# Substitutions in a nanobody designed against a (2Fe-2S) ferredoxin domain-containing protein

The target is a (2Fe-2S) ferredoxin domain-containing protein from Pseudobdellovibrionaceae.

Target sequence: MLKNYNPKFTKGSLFICTKCGKDFSDPKPERAEKLKSDLRSDLKEIDAHKKIRVMTSGCLGLCQKDEQTFAYYPNYGEMEMLSTSDDFKTAKSDILTYIKTKL

Starting nanobody, numbered sequentially along the chain: QVQLVESGGGLVQAGGSLRLSCAASGFTSTILGMAWYRQAPGKEREWVAAIIVSNGETRYADSVKGRFTISRDNAKNTVYLQMNSLKPEDTAVYYCNVLTRSSRGRLYTYWGQGTQVTVSA

A model of the two together, with the target as the first chain:
Amino acid sequence: MLKNYNPKFTKGSLFICTKCGKDFSDPKPERAEKLKSDLRSDLKEIDAHKKIRVMTSGCLGLCQKDEQTFAYYPNYGEMEMLSTSDDFKTAKSDILTYIKTKL
Amino acid sequence: QVQLVESGGGLVQAGGSLRLSCAASGFTSTILGMAWYRQAPGKEREWVAAIIVSNGETRYADSVKGRFTISRDNAKNTVYLQMNSLKPEDTAVYYCNVLTRSSRGRLYTYWGQGTQVTVSA
């Protein structure tokens, strides 16, 4: 028998693809983990770390050359598949700004 | 060709008001949000206010709450910042910022070149 639990994150979950960085023209195999760590810290600074949970995921089934892919799964509504720059600072800024539009 | 053009800056005495505008043109992608940032001499650029296009919600930095109002003209893709009760510490270059999403889901962030606001004592 499956049991349902109350979700801990009130808005949704965001998954950063770990494969993208490994396949960049200039490979960055730890890119997704660094983005996750920095974004979680940024969300805590604005008291949003319990609203959207940033995680990493393996391949999301999306092939985009030299782009960082992520997926957003809202608690309600349709999931979104998105991509951003292969540049770390640009990717972090774009994802954080996107998260702010979902809070 | 994507362009963000800020205007409305200038010199004003403390307690005065200014209205900044940012005209956004050349976008073929969906605009998700628009924001204002500012940078004082010798300081890091800081967020001031944002408006979320999908639901119209506005957000403000604590330092400007109650004094500044962000708004948007949907028909013109223009965002405004009404700045009231200005203080010398509001002196900065103010930058417009826009987040877009392409049809395939690619995010882009765009910055204007800025407009100077100077508040004299």
């Amino acid at each position: 028998m499956l049991k349902n639990y109350n979700p801990k994150f009130t808005k949704g979950s965001l998954f950063i693809c770990t494969k993208c960085g490994k396949d960049f023209s200039d490979p960055k195999p730890e890119r997704a983990e660094k983005l996750k760590s920095d974004l979680r810290s940024d969300l805590k600074e604005i008291d949003a770390h319990k609203k959207i949970r940033v995680m990493t995921s393996g391949c999301l089934g999306l092939c985009q050359k030299d782009e960082q892919t992520f997926a957003y799964y809202p608690n309600y509504g349709e999931m979104e598949m998105l991509s951003t720059s292969d540049d770390f600072k640009t990717a972090k800024s774009d994802i954080l700004t996107y998260i702010k539009t979902k809070l | 060709q994507v362009q963000l053009v800020e205007s409305g800056g200038g010199l004003v005495q403390a307690g005065g008001s200014l209205r900044l505008s940012c005209a956004a043109s050349g976008f073929t992608s969906t605009i998700l949000g628009m924001a204002w940032y500012r940078q004082a001499p010798g300081k890091e650029r800081e967020w001031v206010a944002a408006i979320i296009v999908s639901n119209g919600e506005t957000r403000y930095a604590d330092s400007v709450k109650g004094r500044f109002t962000i708004s948007r003209d949907n028909a013109k893709n223009t965002v405004y910042l009404q700045m009231n009760s200005l203080k010398p510490e509001d002196t900065a270059v103010y930058y417009c910022n826009v987040l877009t999403r392409s049809s395939r889901g690619r995010l882009y962030t765009y910055w204007g070149q800025g407009t100077q606001v100077t508040v004299s004592a």

Every structure and binding effect described here is computed rather than measured.

## Mutant 1: G33Q

G33Q adds a polar side chain to CDR1, where the binder's Gly33 makes no steady contact with the target. Grafting it onto the starting design greatly loosens the predicted grip. The mutant has no reliable bound pose, so contacts cannot explain the loss, and Gly33 stays.

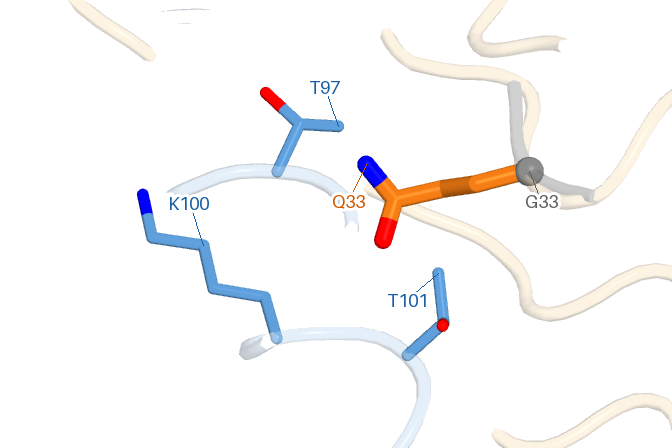
G33Q near target Thr97, Lys100 and Thr101, with the old side chain in gray, the new one in orange and target residues in blue. Here and below, any dashes link polar atoms that lie close in one sampled model; a bond that most other predictions lack is treated as absent in the text.

## Mutant 2: T109V

Thr109 in the binder's CDR3 donates a hydrogen bond to Asp94 on a target helix. With T109V, predicted binding goes down sharply, and the complex becomes uncertain. Valine is close to threonine in size and shape but lacks its hydroxyl, which points to the hydrogen bond as the important feature. The starting design remains the current lead.

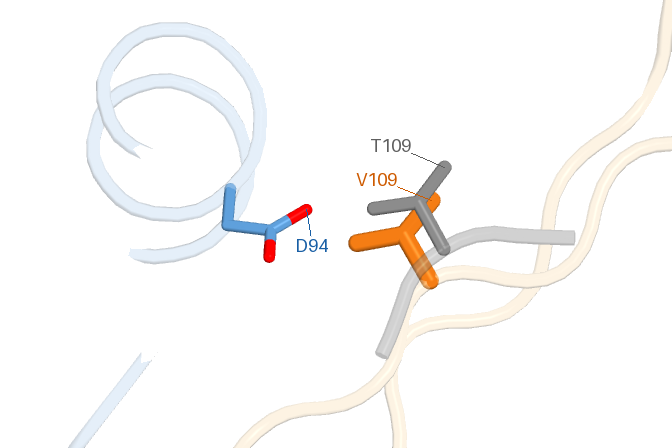
T109V beside target Asp94.

## Mutant 3: L99Y

L99Y replaces a CDR3 leucine that rests against the target's helical residues Thr97 and Tyr98. If it is applied to the binder, binding is expected to fall steeply. No dependable pose emerges. Tyrosine's extra length or its hydroxyl may be hard to accommodate against the helix, and the substitution is dropped.

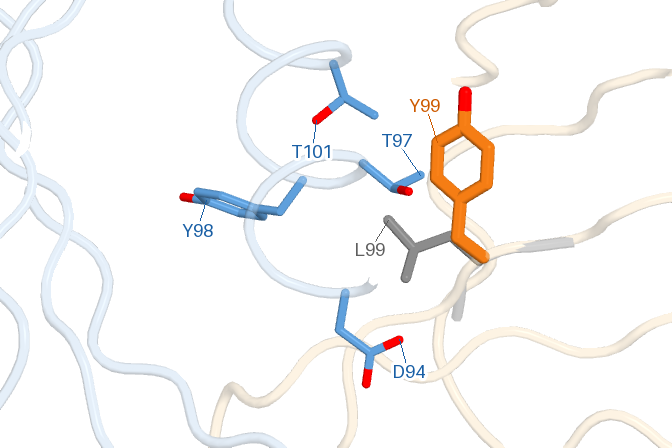
L99Y with target Asp94, Thr97, Tyr98 and Thr101.

## Mutant 4: I52T

Ile52 in CDR2 lies against Thr101 on the target helix. The I52T substitution enhances predicted affinity. Thr52 keeps that contact, and the binder's Arg59 now reaches Leu103, the last residue of the target sequence. A smaller, more polar side chain may let CDR2 settle more comfortably at this end of the helix. This mutant becomes the current lead.

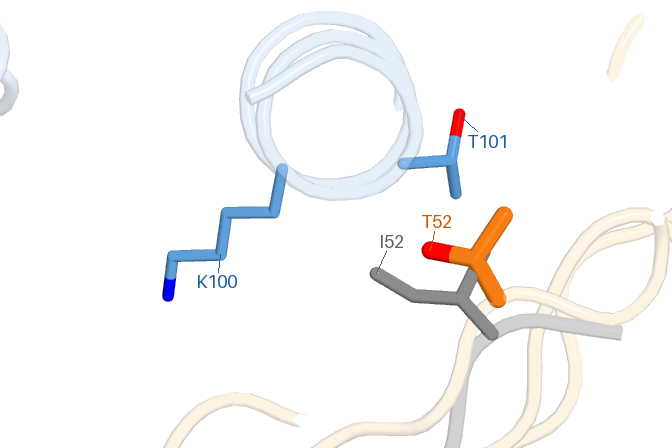
I52T near target Lys100 and Thr101.

## Mutant 5: R106K

Arg106 in CDR3 forms a salt bridge with the target's loop residue Glu67 and also leans on strand residues Ser83 and Thr84. The modeled complex suggests that R106K loosens binding relative to the current lead. Lysine retains the salt bridge and the Thr84 contact but loses Ser83. Charge alone therefore seems insufficient, and arginine's broad guanidinium group probably covers the strand better. Arg106 stays.

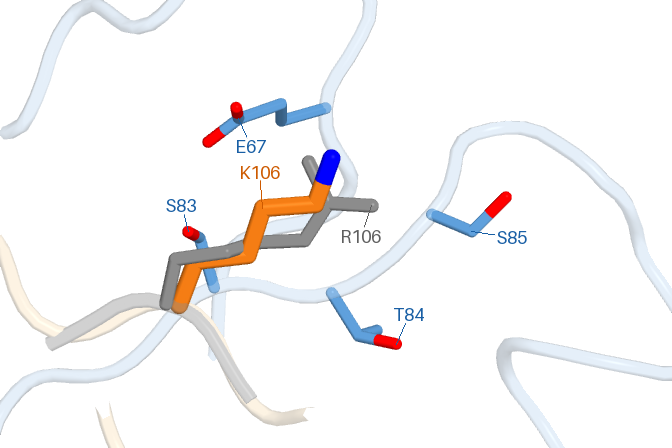
R106K with target Glu67, Ser83, Thr84 and Ser85.

## Mutant 6: G33Q

In the I52T lead, the binder's Gly33 just grazes target Thr101. G33Q in this background is predicted to weaken binding. Gln33 does make fuller contact with Thr101, so the contacts do not account for the decline. Confining a flexible polar side chain without a hydrogen bond in return may cost more than it gains. The current lead is unchanged.

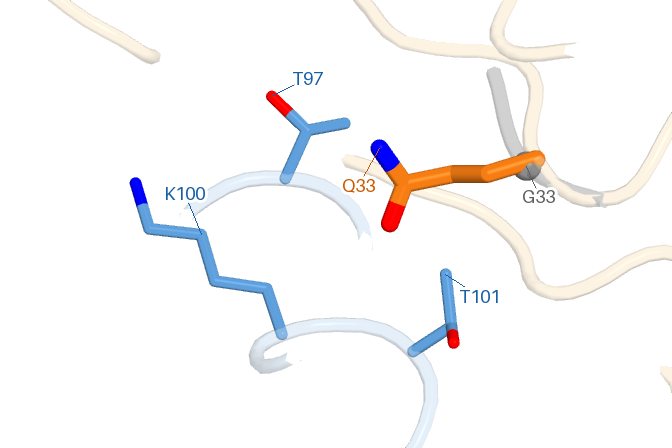
G33Q beside target Thr97, Lys100 and Thr101.

## Mutant 7: L107F

Leu107 in CDR3 nestles among the target's Phe70 and Leu82, on strands, and Asp94 and Tyr98, on the helix. Its backbone also hydrogen-bonds to that of target Ser83. Grafting L107F onto the current lead greatly loosens its predicted grip, leaving no trustworthy pose. Phenylalanine is still hydrophobic, so the likely problem is a rigid ring in a pocket that fits leucine closely. Leu107 is retained.

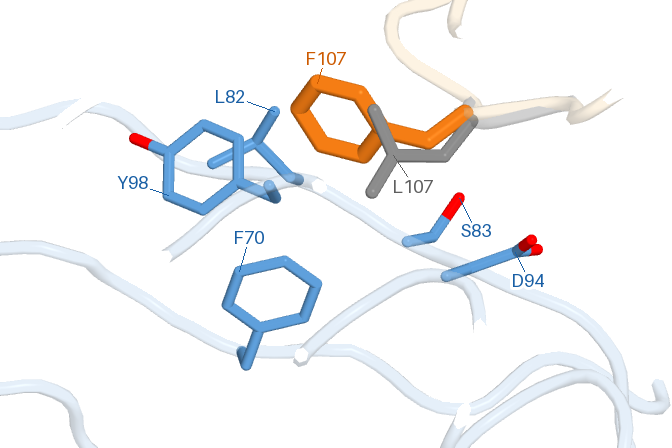
L107F among target Phe70, Leu82, Ser83, Asp94 and Tyr98.

## Mutant 8: L32Y

Leu32 in CDR1 touches the target's Tyr98. With L32Y, predicted binding stays about the same. Tyr32 keeps that contact, lies along target Lys102 and hydrogen-bonds to both Glu80 and Lys102, while the binder's Thr109 gains packing against target Asp94 and Thr97. The new hydrogen bonds may merely replace ones these charged groups would make with water. The substitution is not carried forward.

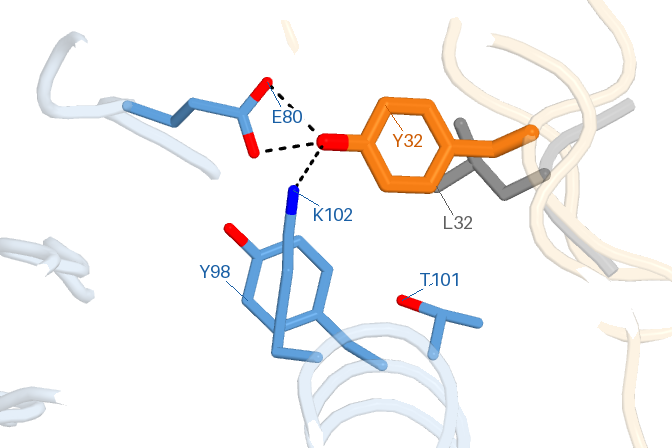
L32Y with target Glu80, Tyr98, Thr101 and Lys102.

## Mutant 9: T52L

T52L changes the CDR2 threonine that sits against target Thr101. If it is applied to the current lead, binding is expected to go down. Leu52 touches the same residue and adds no new partner. Threonine now outperforms both isoleucine and leucine, suggesting that this position favors a compact, polar side chain over hydrophobic bulk. Thr52 stays.

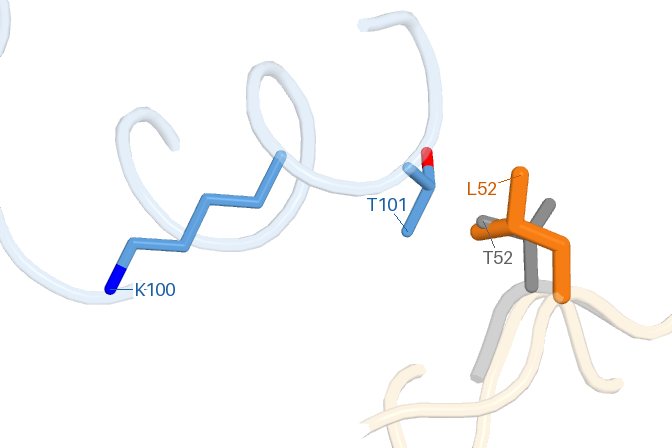
T52L near target Lys100 and Thr101.

## Mutant 10: R104M

Arg104 in CDR3 forms a salt bridge with target Glu67, the same partner that the binder's Arg106 engages. The R104M substitution severely reduces predicted affinity, and the binder can no longer be placed with confidence. Methionine keeps a long, flexible side chain but has no charge, so the salt bridge probably helps hold this loop on the target. The current lead keeps Arg104.

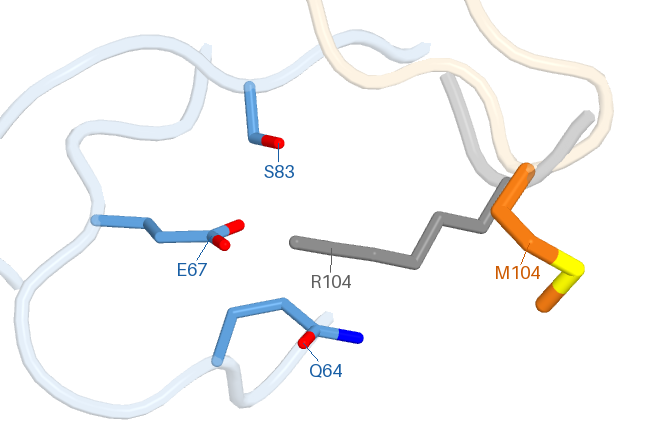
R104M with target Gln64, Glu67 and Ser83.

## Mutant 11: L99F

The binder's Leu99 still contacts target Thr97 and Tyr98 in the current lead. The modeled complex suggests that L99F tightens binding. Phe99 preserves both contacts and extends to target Asp94, so the ring plausibly covers more of the helix face. The contrast with L99Y hints that tyrosine's hydroxyl is the obstacle, although that mutant also lacked I52T. The current lead is now I52T/L99F.

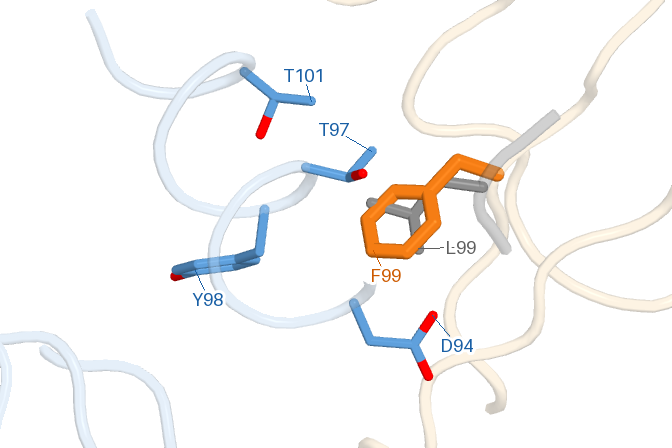
L99F against target Asp94, Thr97, Tyr98 and Thr101.

## Mutant 12: L107Q

L107Q alters the CDR3 leucine enclosed by target Phe70, Leu82, Asp94 and Tyr98 and backbone-bonded to Ser83. It is predicted to weaken binding drastically, and no convincing complex results. Glutamine is not far from leucine in size, but burying its amide among mostly nonpolar neighbors would be costly. The current lead stands.

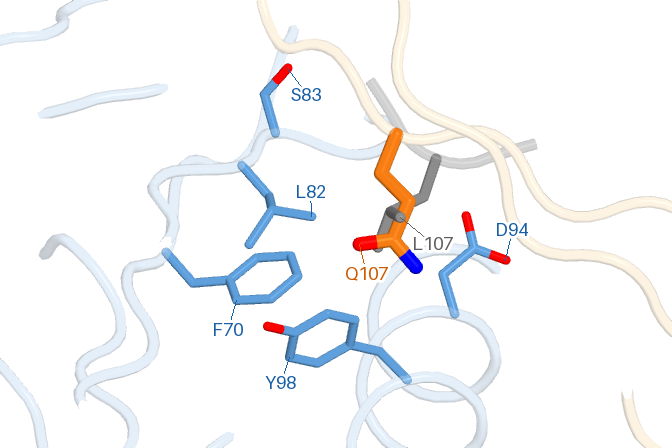
L107Q among target Phe70, Leu82, Ser83, Asp94 and Tyr98.

## Mutant 13: G105L

Gly105 in CDR3 makes a backbone-to-backbone hydrogen bond with Ser83 on a target strand. Grafting G105L onto the current lead loosens its predicted grip by a wide margin, and the pose is unresolved. A leucine side chain may block the close approach of the two backbones, or the loop may need a conformation that only glycine readily adopts. Gly105 is kept.

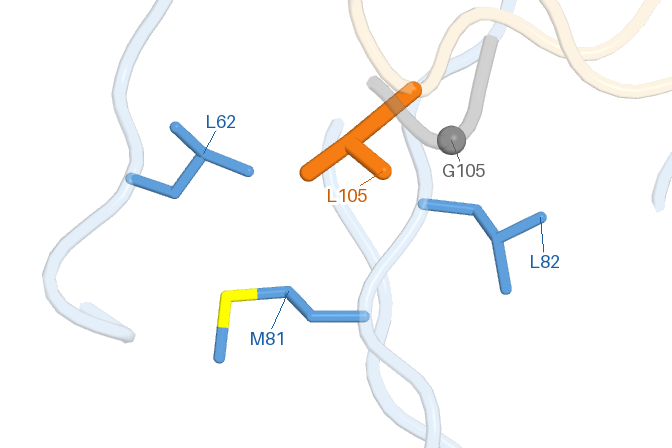
G105L near target Leu62, Met81 and Leu82.

## Mutant 14: G33Q

In the I52T/L99F lead, the binder's Gly33 has no persistent target contact. With G33Q made here, predicted binding goes up greatly. Gln33 only brushes target Thr97 and Thr101, which is too little to explain the gain. The background differs from that of mutant 6 only by L99F, so the benefit appears to depend on Phe99, perhaps because the two side chains brace each other against the helix. G33Q/I52T/L99F becomes the current lead.

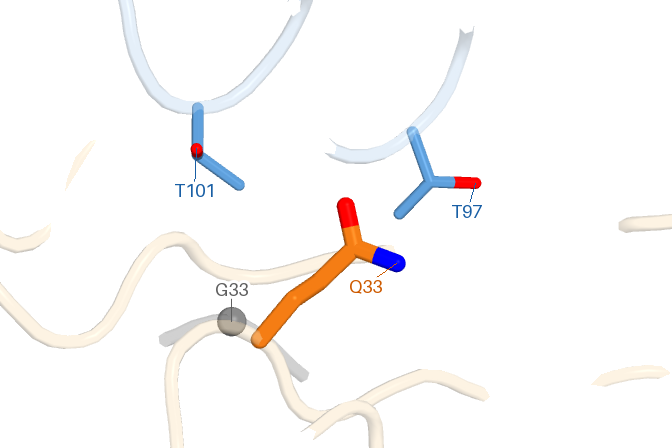
G33Q beside target Thr97 and Thr101.

## Mutant 15: R101Y

Arg101 in CDR3 forms a salt bridge with Glu80 on a target strand. If R101Y is applied, binding is expected to drop. Tyr101 lies against target Leu82 instead, and the salt bridge is gone. The ring's nonpolar contact apparently does not repay the lost charge pairing, so Arg101 stays.

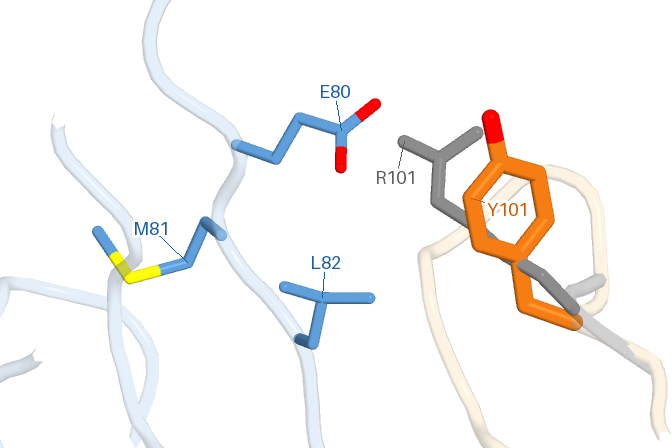
R101Y with target Glu80, Met81 and Leu82.

## Mutant 16: R59L

Arg59 in CDR2 runs alongside Lys100 on the target helix. The R59L substitution reduces predicted affinity. Leu59 still touches Lys100, so the contacts offer no clear explanation. A long side chain with a polar tip may suit this site better than a short hydrophobic one, despite the neighboring positive charge. The current lead is unchanged.

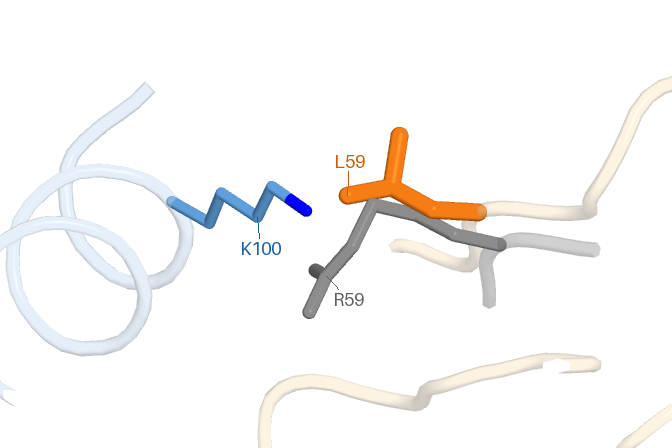
R59L beside target Lys100.

## Mutant 17: F99S

F99S shrinks the CDR3 residue that spans target Asp94, Thr97 and Tyr98. The modeled complex suggests that it loosens binding greatly. Ser99 makes only glancing contact with Thr97. The binder's Gln33 closes in on that residue, but Arg59 loses target Lys100 and Leu107 loses target Tyr98. The ring thus seems to support neighboring contacts as well as its own, and Phe99 is retained.

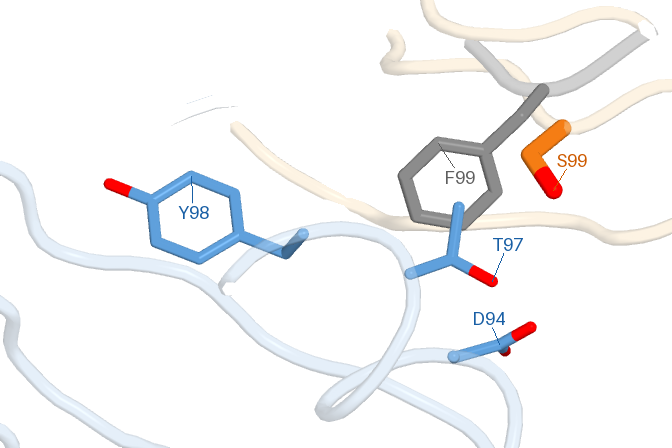
F99S with target Asp94, Thr97 and Tyr98.

## Mutant 18: L107H

L107H places an imidazole where the binder's Leu107 meets target Phe70, Leu82, Asp94 and Tyr98 and pairs with the Ser83 backbone. It is predicted to weaken binding severely, with no well-defined pose. Histidine is both a rigid ring and polar, combining the likely drawbacks of phenylalanine and glutamine in this pocket. The substitution is not kept.

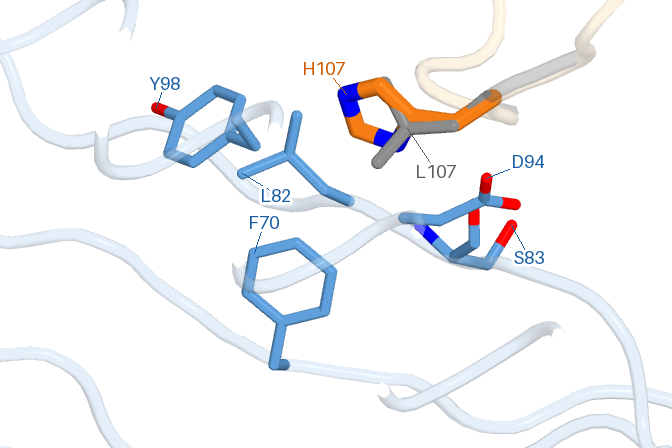
L107H among target Phe70, Leu82, Ser83, Asp94 and Tyr98.

## Final design: G33Q/I52T/L99F

The best design overall is mutant 14. It has a confidently modeled interface and is predicted to bind far better than the starting nanobody.

Final sequence: QVQLVESGGGLVQAGGSLRLSCAASGFTSTILQMAWYRQAPGKEREWVAAITVSNGETRYADSVKGRFTISRDNAKNTVYLQMNSLKPEDTAVYYCNVFTRSSRGRLYTYWGQGTQVTVSA

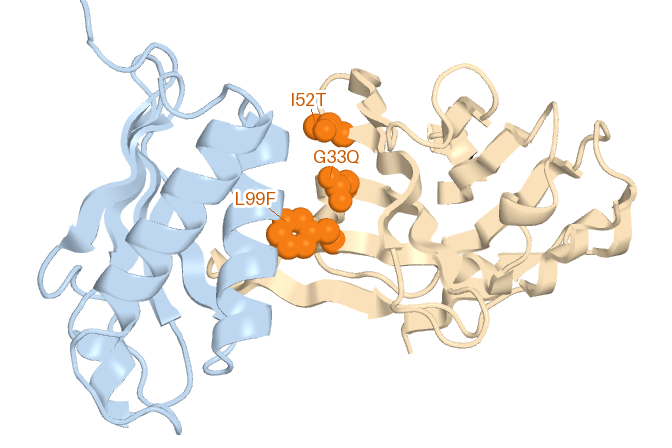
The whole final complex, with the target in pale blue, the binder in pale orange and the side chains that differ from the start as orange spheres.

## What the target wants from a binder

The predictions favor an interface carried by CDR3. Binder position 107 needs a branched aliphatic side chain for the pocket between the target's strands and helix, with leucine far ahead of the aromatic and polar alternatives tried. Gly105 and Leu107 pair with the backbone of target Ser83, and bulk at 105 is best avoided. Position 99 favors a large nonpolar ring across target Asp94, Thr97 and Tyr98, with phenylalanine ahead of leucine, and serine and tyrosine faring poorly.

Around this core, the target's acidic residues favor matching partners on the binder: Arg101 for Glu80, Arg104 and Arg106 for Glu67, and the Thr109 hydroxyl for Asp94. Removing a charge at 101 or 104, or the hydroxyl at 109, weakens predicted binding, as does even lysine at 106.

Near target Lys100 and Thr101, the predictions favor compact Thr52 and long Arg59 over the aliphatic residues tested. Tyrosine at binder position 32 adds contacts without a clear benefit. Gln33 is favored only once Phe99 is present, so those two positions are best chosen together.